# A nanobody against a Seleniivibrio helix-turn-helix protein

One glutamate on the target, a helix-turn-helix protein from Seleniivibrio, is touched by all three binding loops of the starting nanobody. Around it lie hydrophobic helix surfaces and a loop with exposed backbone. Every structure and outcome described here is a computational prediction, with nothing measured.

Target sequence: MNILFLRIVHIIMRKHNSYIDRKFFELSHQLIAEITNQQKFSRIDATFSIEETAALLHTTPANLAKWRCIGRGPRYRKDGGNVFYTAKDLQTYLNRIASKKPKY

Starting nanobody: EVQLVESGGGLVQPGGSLRLSCAASGFTFRIHIMAWFRQAPGKEREFVAESFVFGYERYGASVVGRFTMSRDDSKNTVYLQMNSLRAEDTAVYYCAAKQLGRARGPPSYWGQGTLVTVSS

Numbering is sequential along each chain, without an antibody scheme. The glutamate is the target's Glu52. All mutations are in the binder, and each variant is built on and compared with the running best, initially the starting nanobody.

## CDR3 beside the target loop

What does G101K do in CDR3? Predicted affinity falls, and the starting design stays. The binder's Gly101 uses its backbone to hydrogen-bond with the target's Thr47 backbone and with Glu52. The lysine variant has no reliable pose, but such a close approach may leave little room for a side chain.

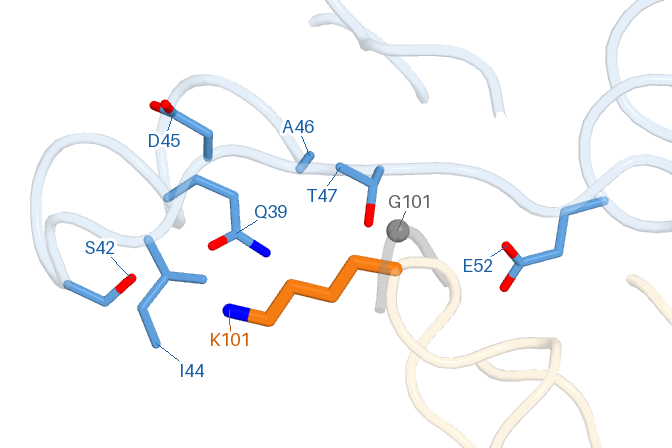
G101K laid onto the earlier pose near target Gln39, Thr47 and Glu52, with the old side chain gray, the new one orange and target residues blue. Here and below, any dashes link polar atoms that lie close in one sampled model; only those that persist from model to model count as bonds in the text.

## The three loops and the target helices

How do I33N in CDR1, F52H in CDR2 and P107F in CDR3 fare together? The modelled interface improves greatly, and this becomes the running best. Where the binder's Ile33 rested against the target's Glu52, Asn33 donates a hydrogen bond, a plausible better match for a carboxylate. Binder Phe52 lay against target Glu51, Glu52 and Ala55, while His52 only grazes Ser49 and Glu52. Neither residue at binder position 107 makes lasting contact.

The pose also shifts. Binder Ile31 gains target Phe5 and Val9, and binder Phe54 gains Ile12 while leaving Phe24. Binder Arg30 loses its salt bridge to target Glu34, and binder Val53 leaves Leu31. No single mutation can be credited.

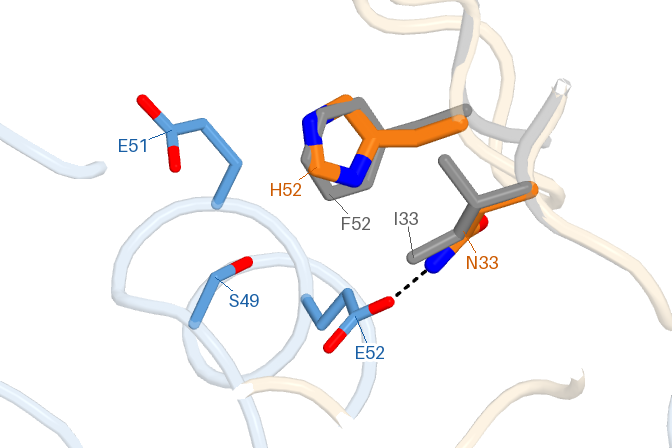
F52H and I33N near target Ser49, Glu51 and Glu52, with the old binder laid onto the new pose.

What follows from T28R, Y56W and L100M, one in each loop? The variant ranks far worse and cannot be placed with confidence. In the running best, binder Thr28 touches target Met1, Tyr56 lies on target Glu51, and Leu100 nestles against target Ile35, Phe48 and Glu52. Longer or bulkier replacements might disturb these fits, though their effects cannot be separated.

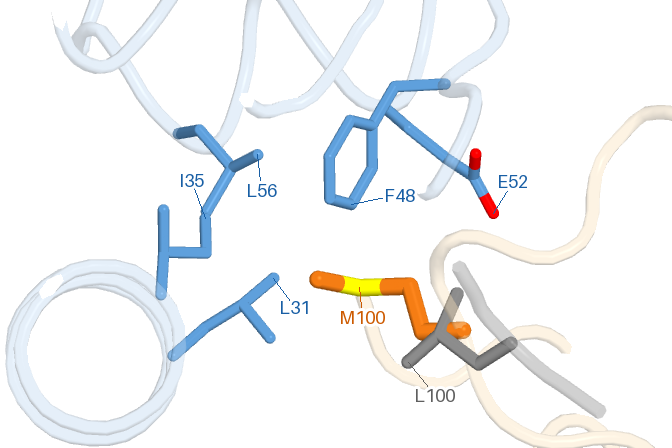
L100M among target Leu31, Ile35, Phe48, Glu52 and Leu56.

How does R30F alone affect CDR1? Predicted affinity rises, and the mutation is carried forward. Since the pose shift, the binder's Arg30 has only brushed target Val9 and His10. Phe30 settles onto Leu6, Val9 and Met13, a hydrophobic helix face that probably suits a ring better than a charge. In CDR2, His52 also gains contact with target Glu51, while Tyr56 reaches target Ala54 and hydrogen-bonds to the Thr59 backbone.

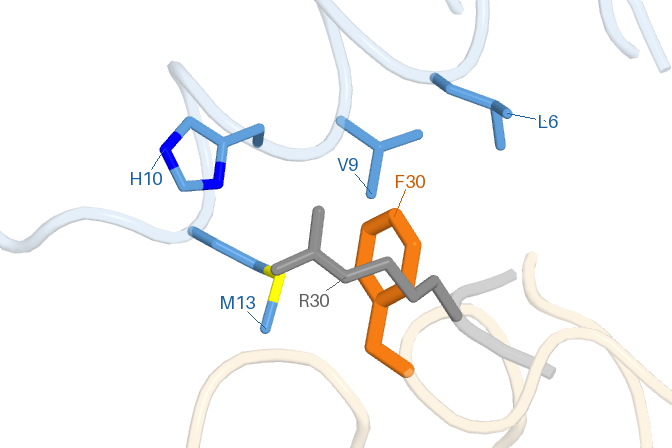
R30F beside target Leu6, Val9, His10 and Met13.

What happens with F30R in CDR1 plus H52F and F54H in CDR2? The calculation disfavors the set. Binder Arg30 merely skims target Leu6 and Val9, giving up the ring's packing. Binder Phe52 adds target Ser49 and Glu52 to the Glu51 contact. Binder His54 keeps target Met13 and Ala55 and hydrogen-bonds to the Glu51 backbone, but leaves Ile12 and Glu52, and binder Tyr56 loses target Ala54. The lost hydrophobic contact may outweigh the additions.

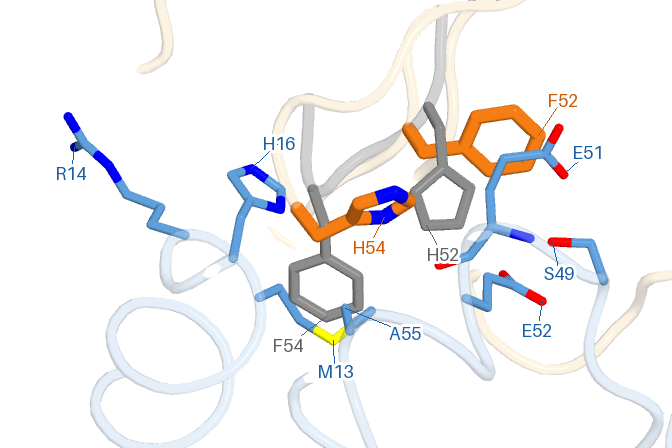
F54H and H52F near target Met13, Ser49, Glu51, Glu52 and Ala55.

And if F30R and H52F come with Q99R in CDR3? Predicted affinity falls steeply, with no dependable pose. The variant gives up binder Phe30 on the hydrophobic helix and His52 on target Glu51. It also puts a long, charged side chain where Gln99 lightly touched target Met1, Phe5 and Gln38. Arg99 may add to the cost, but it is never tested alone.

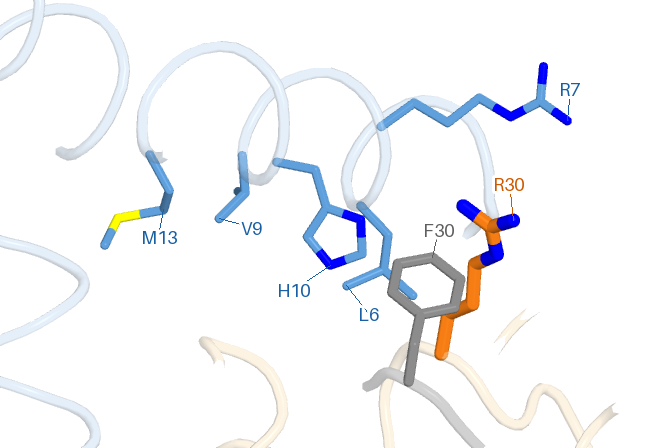
F30R beside target Leu6, Val9, His10 and Met13.

## Polar contacts and their neighbors

How does Y56F in CDR2, with L100V and R104Y in CDR3, compare? The modelled interface deteriorates sharply, leaving the pose uncertain. Phenylalanine lacks the hydroxyl with which binder Tyr56 can bond to the target's Thr59 backbone. Valine has less reach than Leu100, which meets target Ile35 and Glu52. Tyrosine cannot reproduce the salt bridge from Arg104 to target Asp79. Any of these could contribute.

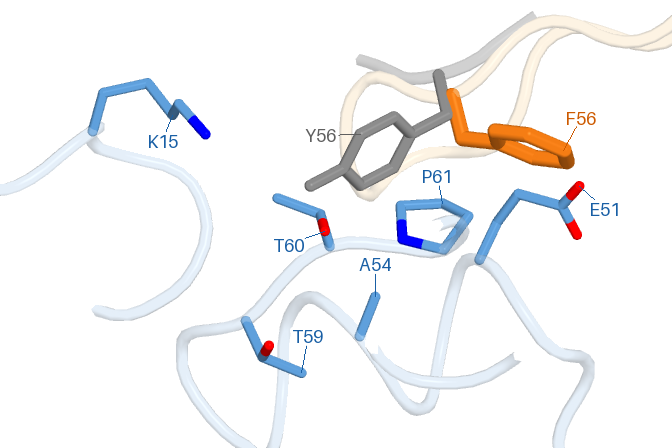
Y56F laid onto the earlier pose near target Glu51, Ala54, Thr59 and Pro61.

What is the effect of R102G in CDR3? It is predicted to be very harmful, and no trustworthy pose emerges. The binder's Arg102 bonds backbone to backbone with target Thr47, which glycine could also do, so the contacts do not explain the result. Glycine may make the loop too flexible to hold that alignment.

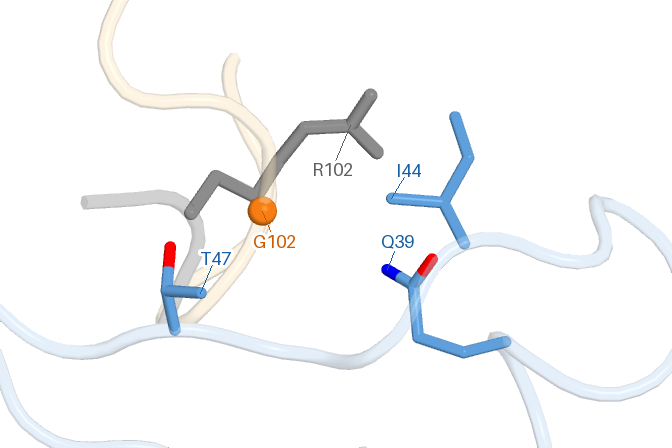
R102G near target Gln39, Ile44 and Thr47.

Where do I31V, R58G and G105E, one per loop, leave the design? It ranks better, and all three enter the running best. Binder Val31 keeps target Phe5 and Val9 but drops the Met1 and Leu6 contacts of isoleucine. Gly58 gives up a faint touch on target Glu51. Glu105 lies against target Ile44, where glycine made no stable contact, and binder Arg102 gains a hydrogen bond to target Gln39. The added CDR3 contacts may explain the gain, though no mutation is isolated.

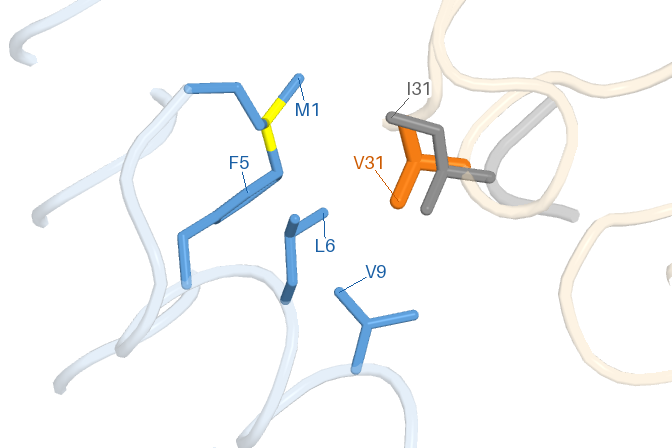
I31V beside target Met1, Phe5, Leu6 and Val9.

What comes of R104D in CDR3? The calculation strongly disfavors it and settles on no clear pose. The binder's Arg104 hydrogen-bonds through its backbone to target Thr47, lies along Thr47 and Phe84, and pairs with Asp79 on a target strand. Aspartate is much shorter and oppositely charged, so it probably loses the packing and turns attraction into repulsion.

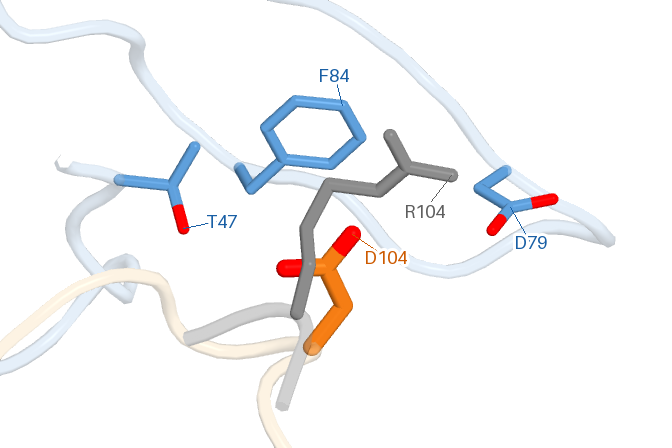
R104D laid onto the earlier pose near target Thr47, Asp79 and Phe84.

## Side chains facing the helices

How is the combination of F30R and N33V in CDR1 with V53S in CDR2 judged? It ranks much worse. The pose shifts, and binder Arg30 pairs with target Glu34 in place of the ring's contacts with Leu6, Val9 and Met13. Binder Val33 cannot make the asparagine's hydrogen bond and only grazes target Glu52. Binder position 53 trades slight contact with target Val9 and Met13 for slight contact with Leu31.

Binder His52 moves from target Glu51 to bond with Glu52, Phe54 gains target Leu56 but loses Ile12, and Val31 loses target Val9. The new polar pairings apparently fail to repay the retreat from the target's first helix.

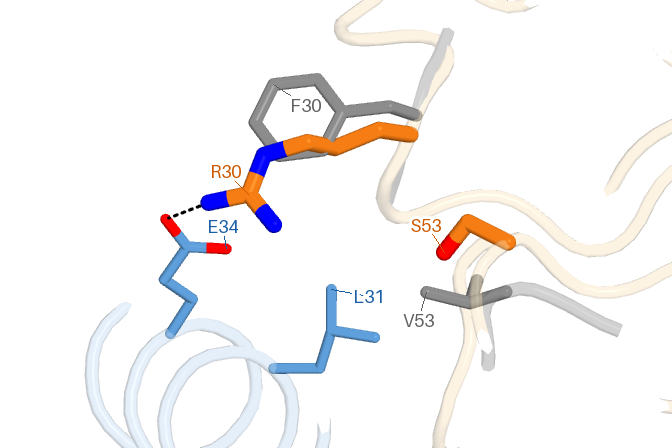
F30R and V53S near target Leu31 and Glu34, with the old binder laid onto the new pose.

What about T28S in CDR1 with L100F and G101N in CDR3? Predicted affinity drops a long way, and the pose is unresolved. Binder Thr28 has only a marginal contact with target Leu6. Leu100, however, sits against target Ile35 and Glu52, and the Gly101 backbone bonds to target Gln39, Thr47 and Glu52. Enlarging both neighbors could crowd this junction.

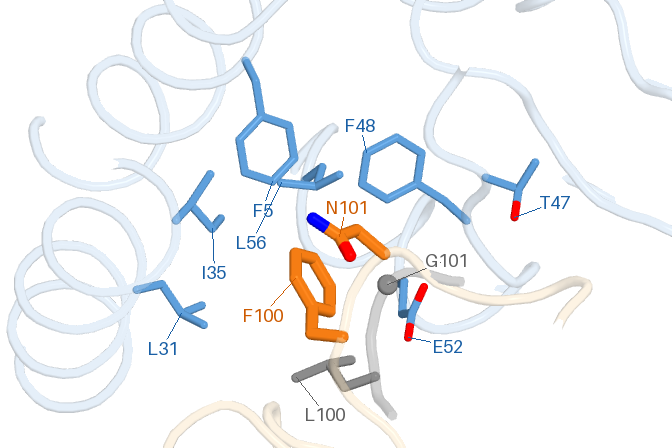
G101N and L100F near target Ile35, Thr47, Phe48 and Glu52.

How does the design respond to F54W in CDR2 with R102N and E105I in CDR3? The modelled interface deteriorates badly, with no credible placement. Binder Phe54 fits among target Ile12, Met13, Glu52 and Ala55, where tryptophan may be too large. Asparagine may fall short of the Arg102 contacts with target Gln39 and Ile44, and Ile105 replaces the glutamate lying on Ile44. The responsible change is unknown.

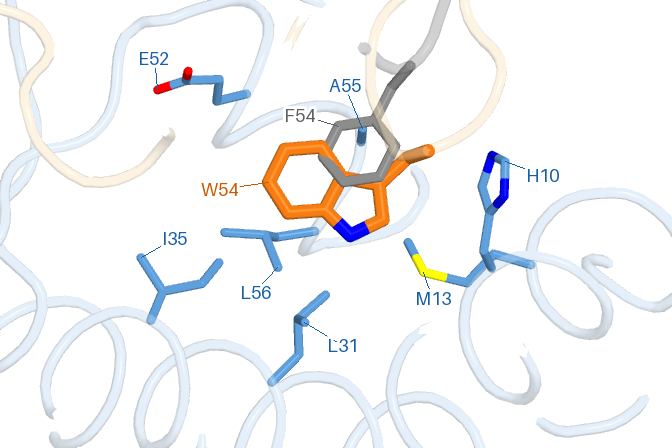
F54W near target Met13, Leu31, Glu52 and Ala55.

What does F54G do by itself in CDR2? It is predicted to be harmful. Without the ring, binder position 54 loses target Ile12 and Glu52 and scarcely reaches Met13 and Ala55. Binder Val53 moves against Met13, but Tyr56 loses target Pro61 and Arg102 loses its bond to target Gln39. The phenyl ring seems both to fill space and to steady contacts farther away.

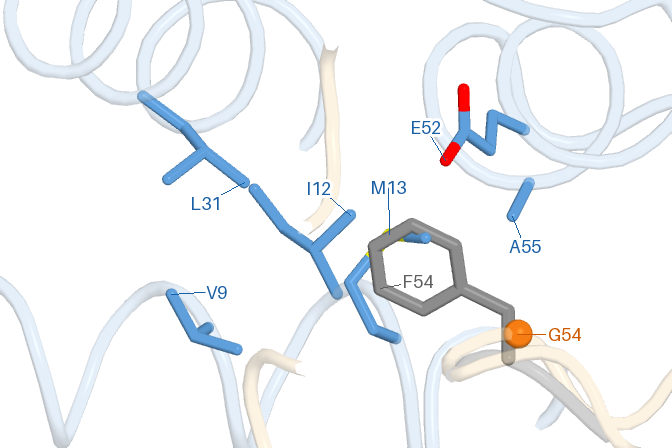
F54G near target Ile12, Met13, Glu52 and Ala55.

## CDR3 along the target backbone

What is the result of A103L in CDR3? The variant is heavily disfavored and has no convincing pose. The binder's Ala103 hydrogen-bonds through its backbone to target Thr47 and tucks against Thr47, Phe48 and Ser49. A methyl group appears to suit this spot, whereas leucine probably pushes the backbones apart.

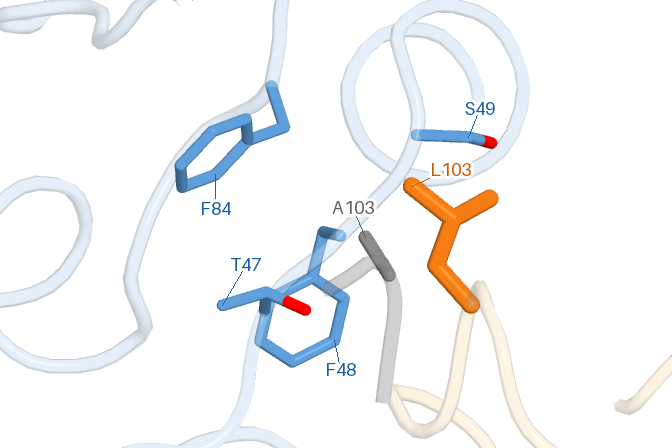
A103L near target Thr47, Phe48, Ser49 and Phe84.

How do N33D in CDR1 and L100T and G101L in CDR3 perform together? Predicted affinity falls markedly, and no firm pose is found. Aspartate puts a negative charge where binder Asn33 bonded to target Glu52. Threonine offers target Ile35 less hydrophobic surface than Leu100 did, and Leu101 adds bulk where glycine approached the target's Thr47 closely. Each is a plausible cost, but none is isolated.

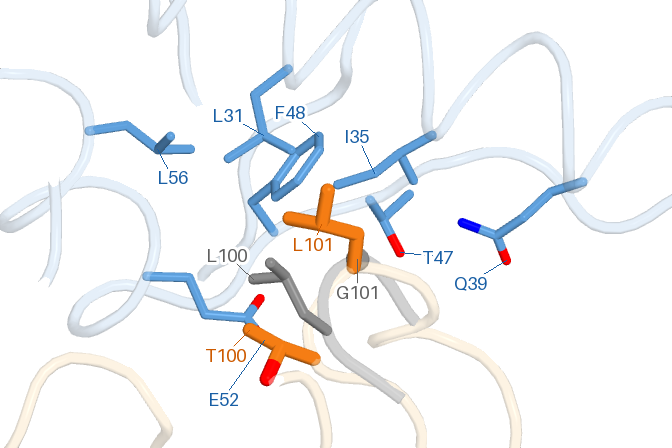
G101L and L100T laid onto the earlier pose near target Ile35, Gln39, Thr47 and Glu52.

## The whole interface

The best design overall carries R30F, I31V, I33N, F52H, R58G, G105E and P107F. It ranks far better than the start, and its interface is predicted with confidence.

Final nanobody: EVQLVESGGGLVQPGGSLRLSCAASGFTFFVHNMAWFRQAPGKEREFVAESHVFGYEGYGASVVGRFTMSRDDSKNTVYLQMNSLRAEDTAVYYCAAKQLGRAREPFSYWGQGTLVTVSS

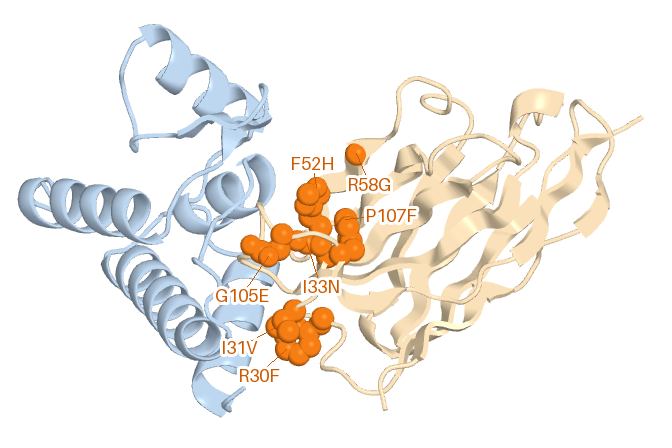
The final complex, with the target pale blue, the binder pale orange and side chains that differ from the start as orange spheres.

The predictions favor hydrophobic cover for the target's first helix: binder Phe30 on Leu6, Val9 and Met13, and binder Phe54 reaching from Ile12 and Met13 across to Ala55. Along the target's Thr47, they favor a close-fitting CDR3 backbone, with glycine at 101, arginine at 102 and a small alanine at 103. Binder Arg104 supplies a long, positive partner for target Asp79.

With evidence only from combined mutations, they also favor a neutral hydrogen-bond donor at binder position 33 for target Glu52, leucine at 100 against target Ile35, and tyrosine at 56 beside the target's Thr59 backbone.

The calculations argue against arginine at binder position 30 in this pose, removing the ring at 54, adding bulk at 101 or 103, glycine at 102, and a negative charge at 104.